The binder covers a stretch of helical surface on the target where small and greasy side chains sit among acidic ones, with basic and polar residues towards one edge. The target is the KfrA N-terminal DNA-binding domain-containing protein from Hymenobacter, and the binder is a nanobody. Everything below is computed: each substitution was judged by how well a structure prediction model rated the resulting interface, and neither structures nor binding were measured.

Target sequence: MEQNTNEPTEFQQILQRLGTGNTVVRDTIALLAERGLKVSRSAMYQALDGRSNRRELIEAFLETAEAEFERRRQVRERAARLINNA

Starting nanobody sequence: QVQLVESGGGSVQAGGSLRLSCAASGSTSSIRVMGWFRQAPGKEREGVAALTTRGGDTYYADSVKGRFTVSLDNAKNTVYLQMNSLKPEDTALYYCAATFSPLLSKFLRQEDVYWGQGTQVTVSA

The two are predicted to dock like this:
């Protein structure tokens, strides 16, 4: 279900949601290294841009992104509790 | 939010065994690494053992390899530390820890870690 070159891939959309300054690509590379696979930033972006078909890179990226979204969710829930219990 | 409650600490003579338990509650389905740190008086807190909740990869400090075993009961959200052949230098306050990141390296650096209150282990000569 790949879109034309003028639309972002699903993975590019996730990066947009994470915003500038996020560490998810760096952390994905670190996770892959812990699993015995050394991957450059260039190779990661090729996969995220749909220019390569490397399932293990995408799966590690999704895993890392899920963890960061969960961290953000916990921060928001803590903030909400402080506001609601004030 | 994750709460961690340790149990199983106590006093034992050198060569003895203890098993520590840590029950997690709250956002437990999001935990990706669980494990144990320890801190002896006058020393920095150090990683002892950890495992990933998916895939079961483990880490052990060199000082405990072959003597300690970390394990997880996913149904109970409980991590265990089986400590055998205990030595006086194992005396410390043992902390259960958990993180949402799948990275063992972030866990070991104590980044974004949830902590228990600690349980004392004392090993007499």
């Amino acid at each position: 279900m790949e879109q034309n070159t003028n639309e972002p891939t699903e993975f590019q959309q996730i990066l947009q949601r994470l915003g500038t300054g996020n560490t998810v690509v760096r952390d994905t590379i670190a996770l892959l290294a812990e699993r015995g696979l050394k991957v450059s930033r260039s190779a990661m972006y090729q996969a995220l841009d749909g220019r390569s078909n490397r399932r293990e890179l995408i799966e590690a990226f999704l895993e890392t992104a899920e963890a960061e979204f969960e961290r953000r969710r916990q921060v928001r829930e803590r903030a909400a509790r402080l506001i609601n219990n004030a | 939010q994750v709460q961690l409650v340790e149990s199983g600490g106590g006093s034992v003579q050198a060569g003895g065994s203890l098993r520590l338990s840590c029950a997690a509650s709250g956002s437990t389905s999001s935990i990706r690494v669980m494990g144990w740190f320890r801190q002896a008086p006058g020393k920095e807190r150090e990683g002892v053992a950890a495992l990933t909740t998916r895939g079961g990869d483990t880490y052990y400090a060199d000082s405990v390899k072959g003597r300690f075993t970390v394990s997880l009961d996913n149904a109970k959200n409980t991590v265990y530390l089986q400590m055998n052949s205990l030595k006086p230098e194992d005396t410390a306050l043992y902390y259960c820890a958990a993180t949402f990141s799948p990275l063992l390296s972030k866990f070991l650096r104590q980044e974004d870690v949830y902590w228990g209150q600690g349980t004392q282990v004392t090993v007499s000569a």

Residues are numbered sequentially along each chain as shown, not by an antibody numbering scheme.

In the starting model, CDR3 of the nanobody did most of the work. Binder Leu103 lay against target Asp27, Ala30, Leu31 and Glu34, with binder Pro102 beside it on target Leu31 and Glu63. Binder Phe100 rested on target Glu70 and Gln74. The backbones of binder Leu104 and Ser105 hydrogen-bonded to target Glu34, as did the Ser105 side chain, and binder Lys106 formed a salt bridge with target Asp27. From CDR1, binder Ser27 and Ser30 hydrogen-bonded to target Gln74 and Glu70, while the framework residue Gln1 reached target Gln74 and Arg81. This was the first working design.

The first step was the substitution L104F in CDR3. It made essentially no difference to the modelled interface, and the working design stayed as it was. Leu104 had met target Glu34 through a backbone hydrogen bond, and Phe104 kept that bond. One nonpolar side chain had replaced another, which probably explains why so little changed.

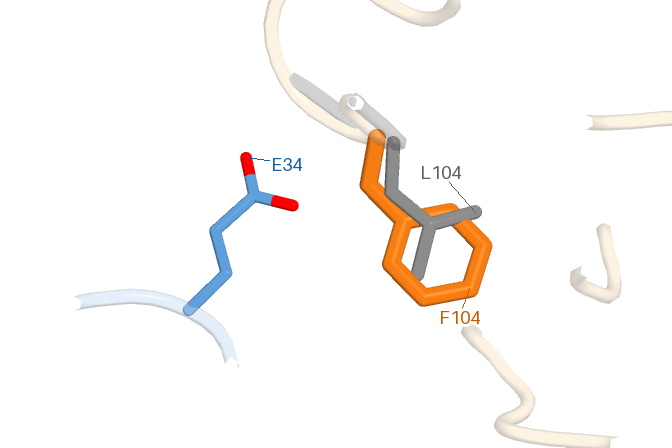
Close-up of L104F, with the old binder side chain in gray, the new one in orange and target Glu34 in blue. In every panel, a dashed line is a polar contact in that particular model; the description keeps to bonds found in a majority of the models.

The same position was then changed by L104H. This variant was predicted to bind worse, so Leu104 was retained. The backbone hydrogen bond to target Glu34 survived here too, so the listed contacts don't account for the loss. The more polar histidine may simply have suited this spot less well than leucine or phenylalanine.

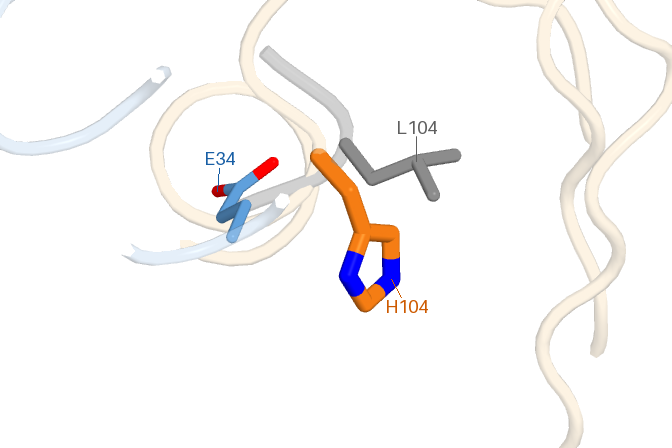
Close-up of L104H beside target Glu34.

T99I/K106R changed two CDR3 residues together. The pair underperformed the working design in silico by a wide margin and was not carried forward. Thr99 had made no lasting contact with the target, whereas Lys106 had paired with target Asp27. Arginine keeps the positive charge, so charge alone gives no reason for the failure. The model could not place the variant reliably, and the two substitutions were not separated.

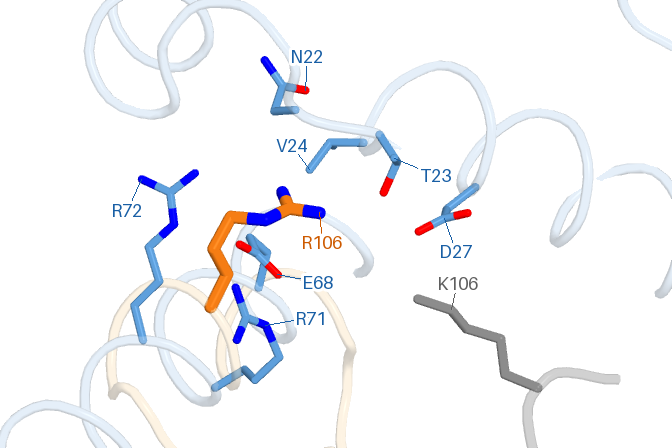
Close-up of K106R, with the variant laid onto the earlier design's pose, near target Asp27, Glu68, Arg71 and Arg72.

S27A/Y114F removed a hydroxyl group from each of two binder residues, one in CDR1 and one in CDR3. The prediction was level with that for the working design, which was left unchanged. Ser27 had hydrogen-bonded to target Gln74, and Ala27 kept only a faint contact with target Glu70 and Gln74. Tyr114 had brushed Gln74, and Phe114 no longer did so consistently. Together these polar contacts appeared to contribute little.

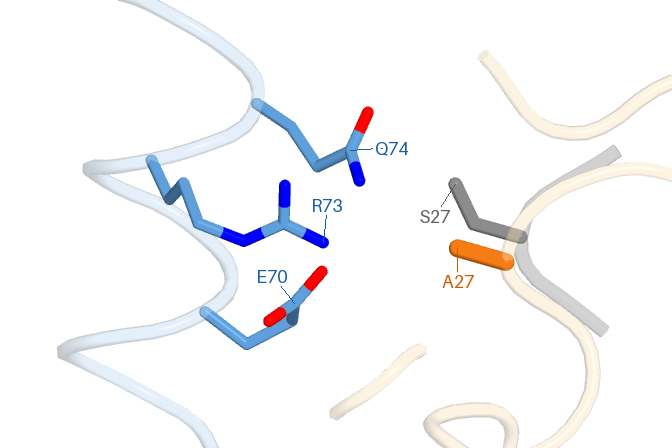
Close-up of S27A near target Glu70, Arg73 and Gln74.

L104R put a positive charge where Leu104 had been. The modelled interface deteriorated severely, and the substitution was dropped. Target Glu34 is acidic, so an arginine nearby might look attractive on charge grounds, yet the model found no reliable placement for this variant. A long, charged side chain seemed poorly suited to a position that had accepted phenylalanine.

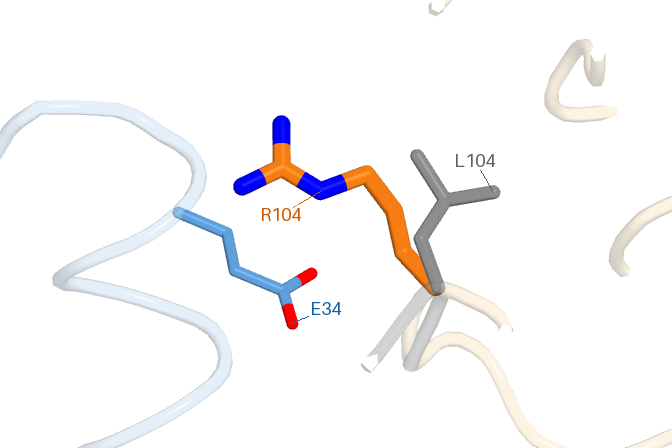
Close-up of L104R beside target Glu34.

S105G stripped the side chain from the neighbouring CDR3 residue. The result was about even with the working design, which remained in place. Ser105 had hydrogen-bonded to target Glu34 through both its backbone and its side chain, and Gly105 kept only the backbone bond. The side-chain bond therefore looked dispensable in this setting.

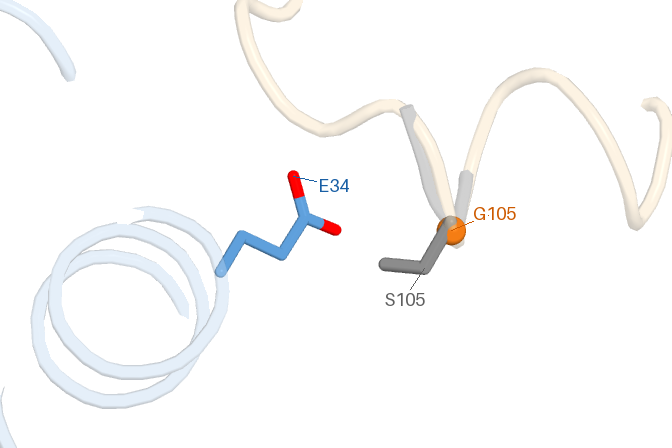
Close-up of S105G beside target Glu34.

S30R/F100M altered CDR1 and CDR3 at once. A predicted loss followed, and neither substitution was kept. Arg30 replaced a hydrogen bond to target Glu70 with a salt bridge, but its positive charge also sat close to target Arg73. Met100 still lay on target Glu70 and Gln74, as Phe100 had, while binder Ser27 lost its hydrogen bond to Gln74. Repulsion from Arg73 may have offset the new salt bridge, although the pair does not show which substitution was responsible.

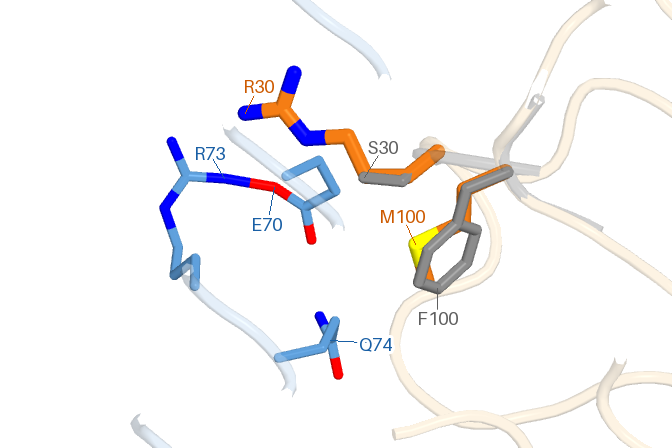
Close-up of S30R/F100M near target Glu70, Arg73 and Gln74.

S101A was a small change in CDR3, serine to alanine. In silico it fell far short of the working design, and Ser101 stayed. Ser101 had made only slight contact with target Ala67, and Ala101 made none that held. So minor a change in contact does not explain so large a predicted loss.

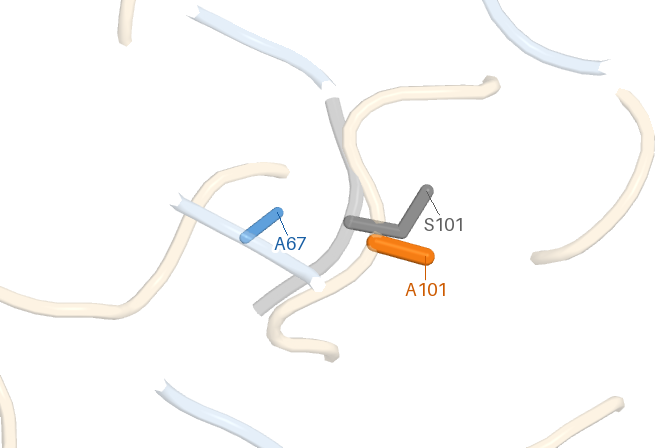
Close-up of S101A beside target Ala67.

P102K/L103E replaced two neighbouring nonpolar residues with charged ones. The variant was predicted to bind much worse and was set aside. Pro102 had rested on target Leu31 and Glu63, and Leu103 on target Asp27, Ala30, Leu31 and Glu34. No dependable pose emerged for the double variant. A negative charge at position 103 would probably be unwelcome so near Asp27 and Glu34, but the share due to each substitution is unknown.

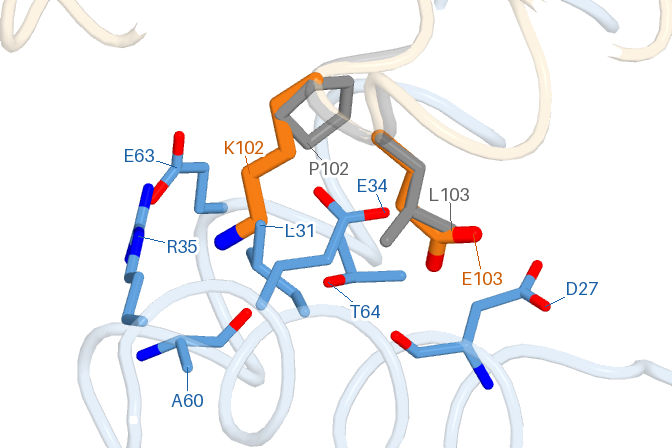
Close-up of P102K/L103E, with the variant laid onto the earlier design's pose, near target Asp27, Leu31, Glu34 and Glu63.

F100I exchanged an aromatic side chain for a branched aliphatic one. There was no meaningful predicted gain or loss, so Phe100 remained. Phe100 had covered target Glu70 and Gln74, whereas Ile100 covered Glu70 and Arg71. Elsewhere, binder Tyr114 gained a hydrogen bond to Gln74 as binder Ser27 lost its own. Isoleucine is still bulky and nonpolar, which may be why it served about as well.

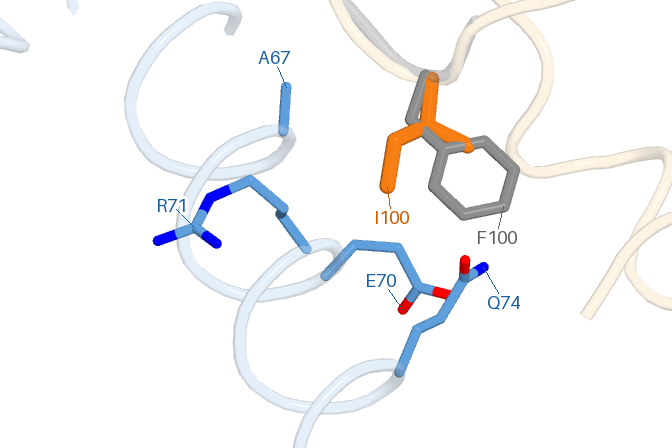
Close-up of F100I near target Ala67, Glu70, Arg71 and Gln74.

Y114P placed a proline near the end of CDR3. The variant underperformed in silico, and Tyr114 was kept. Tyr114 had only grazed target Gln74, and Pro114 lost even that. Binder Phe100 also lost its contact with target Glu70, so the damage may have come partly through neighbouring contacts.

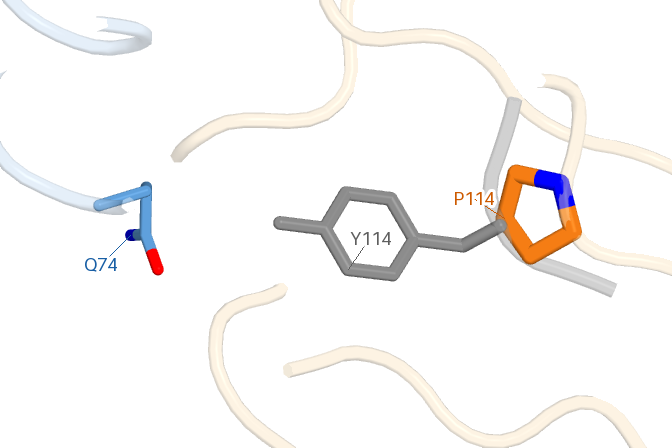
Close-up of Y114P beside target Gln74.

S105D/Y114R introduced one acidic and one basic residue into CDR3. The modelled interface deteriorated drastically, and the working design did not change. Ser105 had held target Glu34 by backbone and side chain, but Asp105 made no lasting contact. Arg114 hydrogen-bonded to the backbone of Glu34 in a pose that differed from the earlier one. Like charges on Asp105 and Glu34 may have disfavoured the original arrangement, but the two substitutions cannot be told apart.

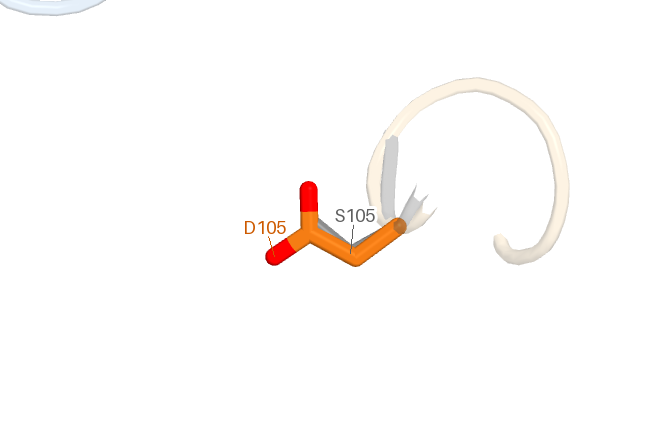
Close-up of S105D, with the old binder laid onto the new pose and no target residue close enough to be drawn.

Q110G removed a side chain from a part of CDR3 that did not touch the target. It outperformed the working design in silico and was carried forward, so later steps started from a binder with Gly110. Neither Gln110 nor Gly110 made a lasting contact of its own. Around them, binder Phe100 gained contact with target Ala67 and Arg71, and binder Ser27 gained a hydrogen bond to target Arg73. Binder Ser30 lost its hydrogen bond to Glu70, and binder Pro102 its contact with Glu63. The benefit was therefore probably indirect, with the broader footprint of Phe100 a possible part of it.

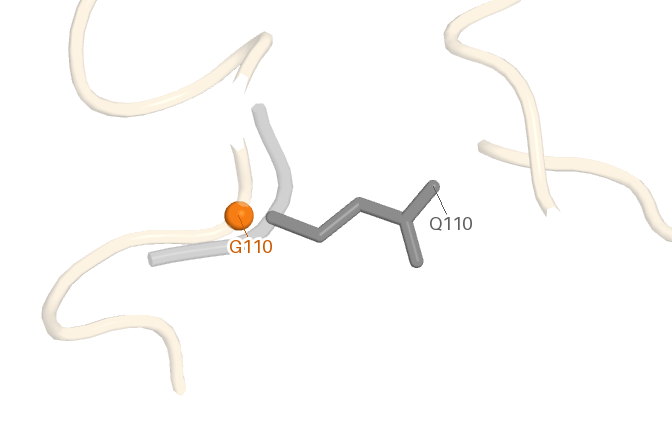
Close-up of Q110G, with no target residue close enough to be drawn.

L104Q/E111Y was tried on this new background. The predicted loss was large, and both original residues were retained. Leu104 had contributed its backbone hydrogen bond to target Glu34, while Glu111 had no lasting target contact. The model gave no trustworthy pose for the pair. Glutamine's polarity may have been a poor match for position 104, but E111Y could also have contributed.

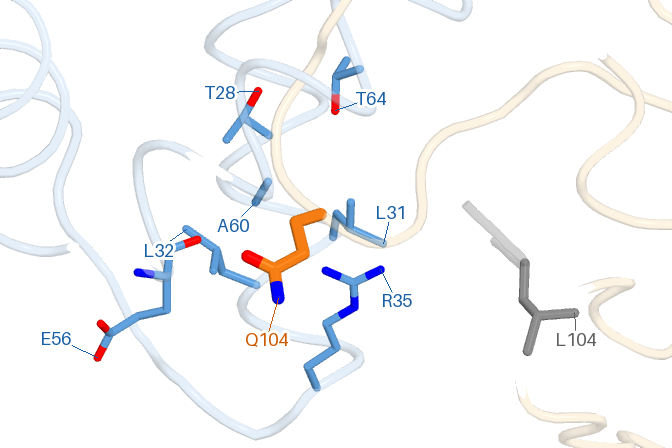
Close-up of L104Q, with the variant laid onto the earlier design's pose, near target Leu31, Leu32, Arg35 and Thr64.

F100H returned to the residue whose contacts had just widened. It was predicted to bind worse than the working design, which kept Phe100. Phe100 had been touching target Ala67, Glu70, Arg71 and Gln74, and His100 held only Glu70. Contacts also disappeared from binder Gln1 to Arg81, Ser27 to Arg73 and Leu103 to Glu34. Histidine is aromatic too, but smaller and more polar, which may have made it a weaker cover for this patch.

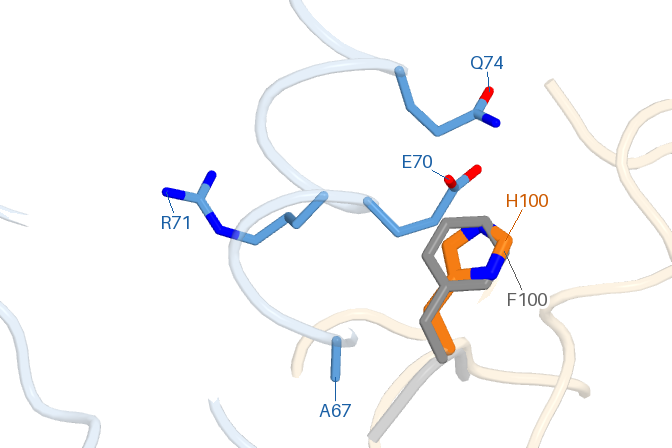
Close-up of F100H near target Ala67, Glu70, Arg71 and Gln74.

S101F/L104F placed two phenylalanines in CDR3. The modelled interface improved, and both substitutions entered the working design alongside Gly110. Ser101 had only skimmed target Ala67, whereas Phe101 lay across target Ala67, Glu68 and Arg71. Phe104 kept the backbone hydrogen bond to Glu34. Some contacts were given up: binder Ser27 to Arg73, and binder Leu103 to Glu34. The larger nonpolar surface at 101 is a likely contributor, especially as L104F alone had been neutral in the starting design, but S101F was not tested by itself.

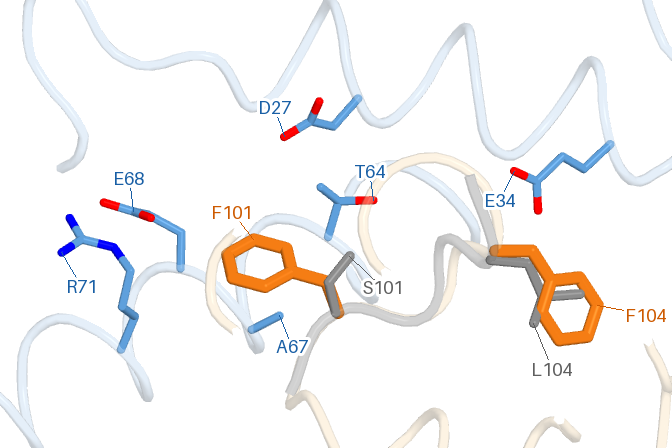
Close-up of S101F/L104F near target Glu34, Ala67, Glu68 and Arg71.

F101V tested a smaller nonpolar side chain at the newly filled position. The variant did far worse in silico, and Phe101 was retained. Val101 made only marginal contact with target Ala67, losing the reach to Glu68 and Arg71. Binder Phe100 also came away from Ala67. The close approach of two positive charges, binder Arg109 and target Arg26, was relieved, but that did not rescue the prediction. Valine was probably too small to replace the phenylalanine.

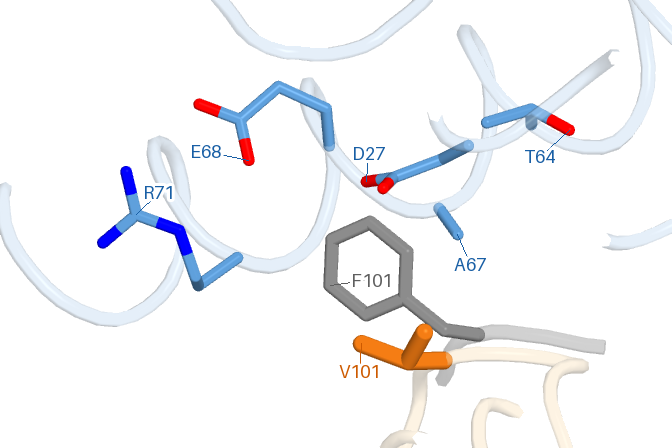
Close-up of F101V near target Ala67, Glu68 and Arg71.

F101L/D112S combined a different nonpolar residue at 101 with the loss of an acidic one at 112. A predicted loss resulted, and the working design stood. Leu101 met target Asp27, Thr64 and Ala67 instead of Ala67, Glu68 and Arg71. Ser112 kept only a trace of the contact Asp112 had made with Arg71. Binder Ser27, Leu103 and Tyr114 gained contacts with Arg73, Glu34 and Gln74 respectively, while Pro102 lost Leu31. Weaker cover of Arg71 may have mattered, though the separate effects remain unresolved.

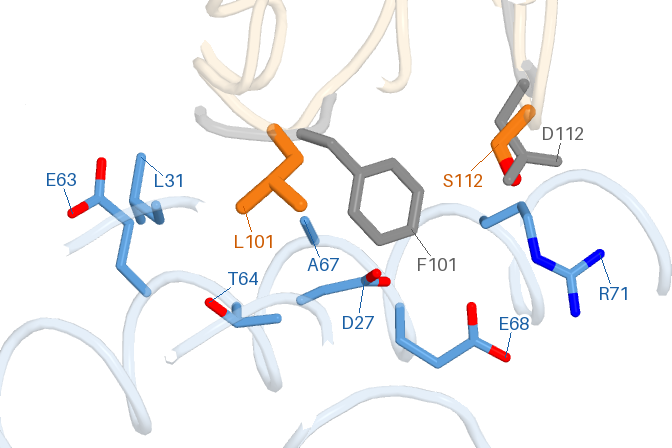
Close-up of F101L/D112S near target Asp27, Thr64, Ala67, Glu68 and Arg71.

The best design overall was therefore the starting nanobody with S101F, L104F and Q110G. It was predicted to be far better than the start, with a confidently modelled interface.

Final nanobody sequence: QVQLVESGGGSVQAGGSLRLSCAASGSTSSIRVMGWFRQAPGKEREGVAALTTRGGDTYYADSVKGRFTVSLDNAKNTVYLQMNSLKPEDTALYYCAATFFPLFSKFLRGEDVYWGQGTQVTVSA

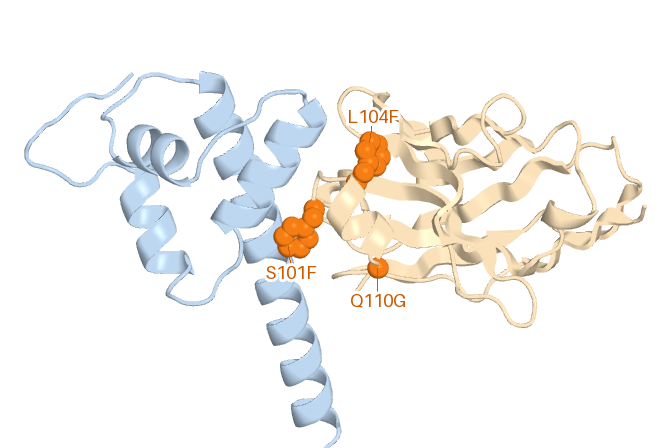
The whole final complex, with the target in pale blue, the binder in pale orange and the side chains that differ from the start as orange spheres.

For this target, the predictions favor a binder whose CDR3 lays nonpolar bulk over the helical surface. Phenylalanine suited binder position 101, over target Ala67, Glu68 and Arg71; alanine and valine there fared far worse, and leucine was worse when paired with D112S. Position 100 favored a bulky nonpolar residue: phenylalanine and isoleucine were similar in the starting design, while histidine was worse in the later one. Position 104 accepted leucine or phenylalanine but not histidine or arginine, even with acidic Glu34 nearby.

Pro102 and Leu103 are best kept nonpolar against Leu31 and its neighbours, although their charged replacements were only tried together. At 105, the backbone bond to Glu34 seemed to matter more than the side chain, since glycine was tolerated; an acidic residue there is a risk, judged only from a paired change. Lys106, which faces Asp27, is prudent to keep, because its one replacement was also part of a failed pair. Glycine at 110 was favored despite touching nothing, a reminder that a loop residue can matter without meeting the target. Proline at 114 is best avoided, and adding charge merely because an opposite charge lies nearby found little support here.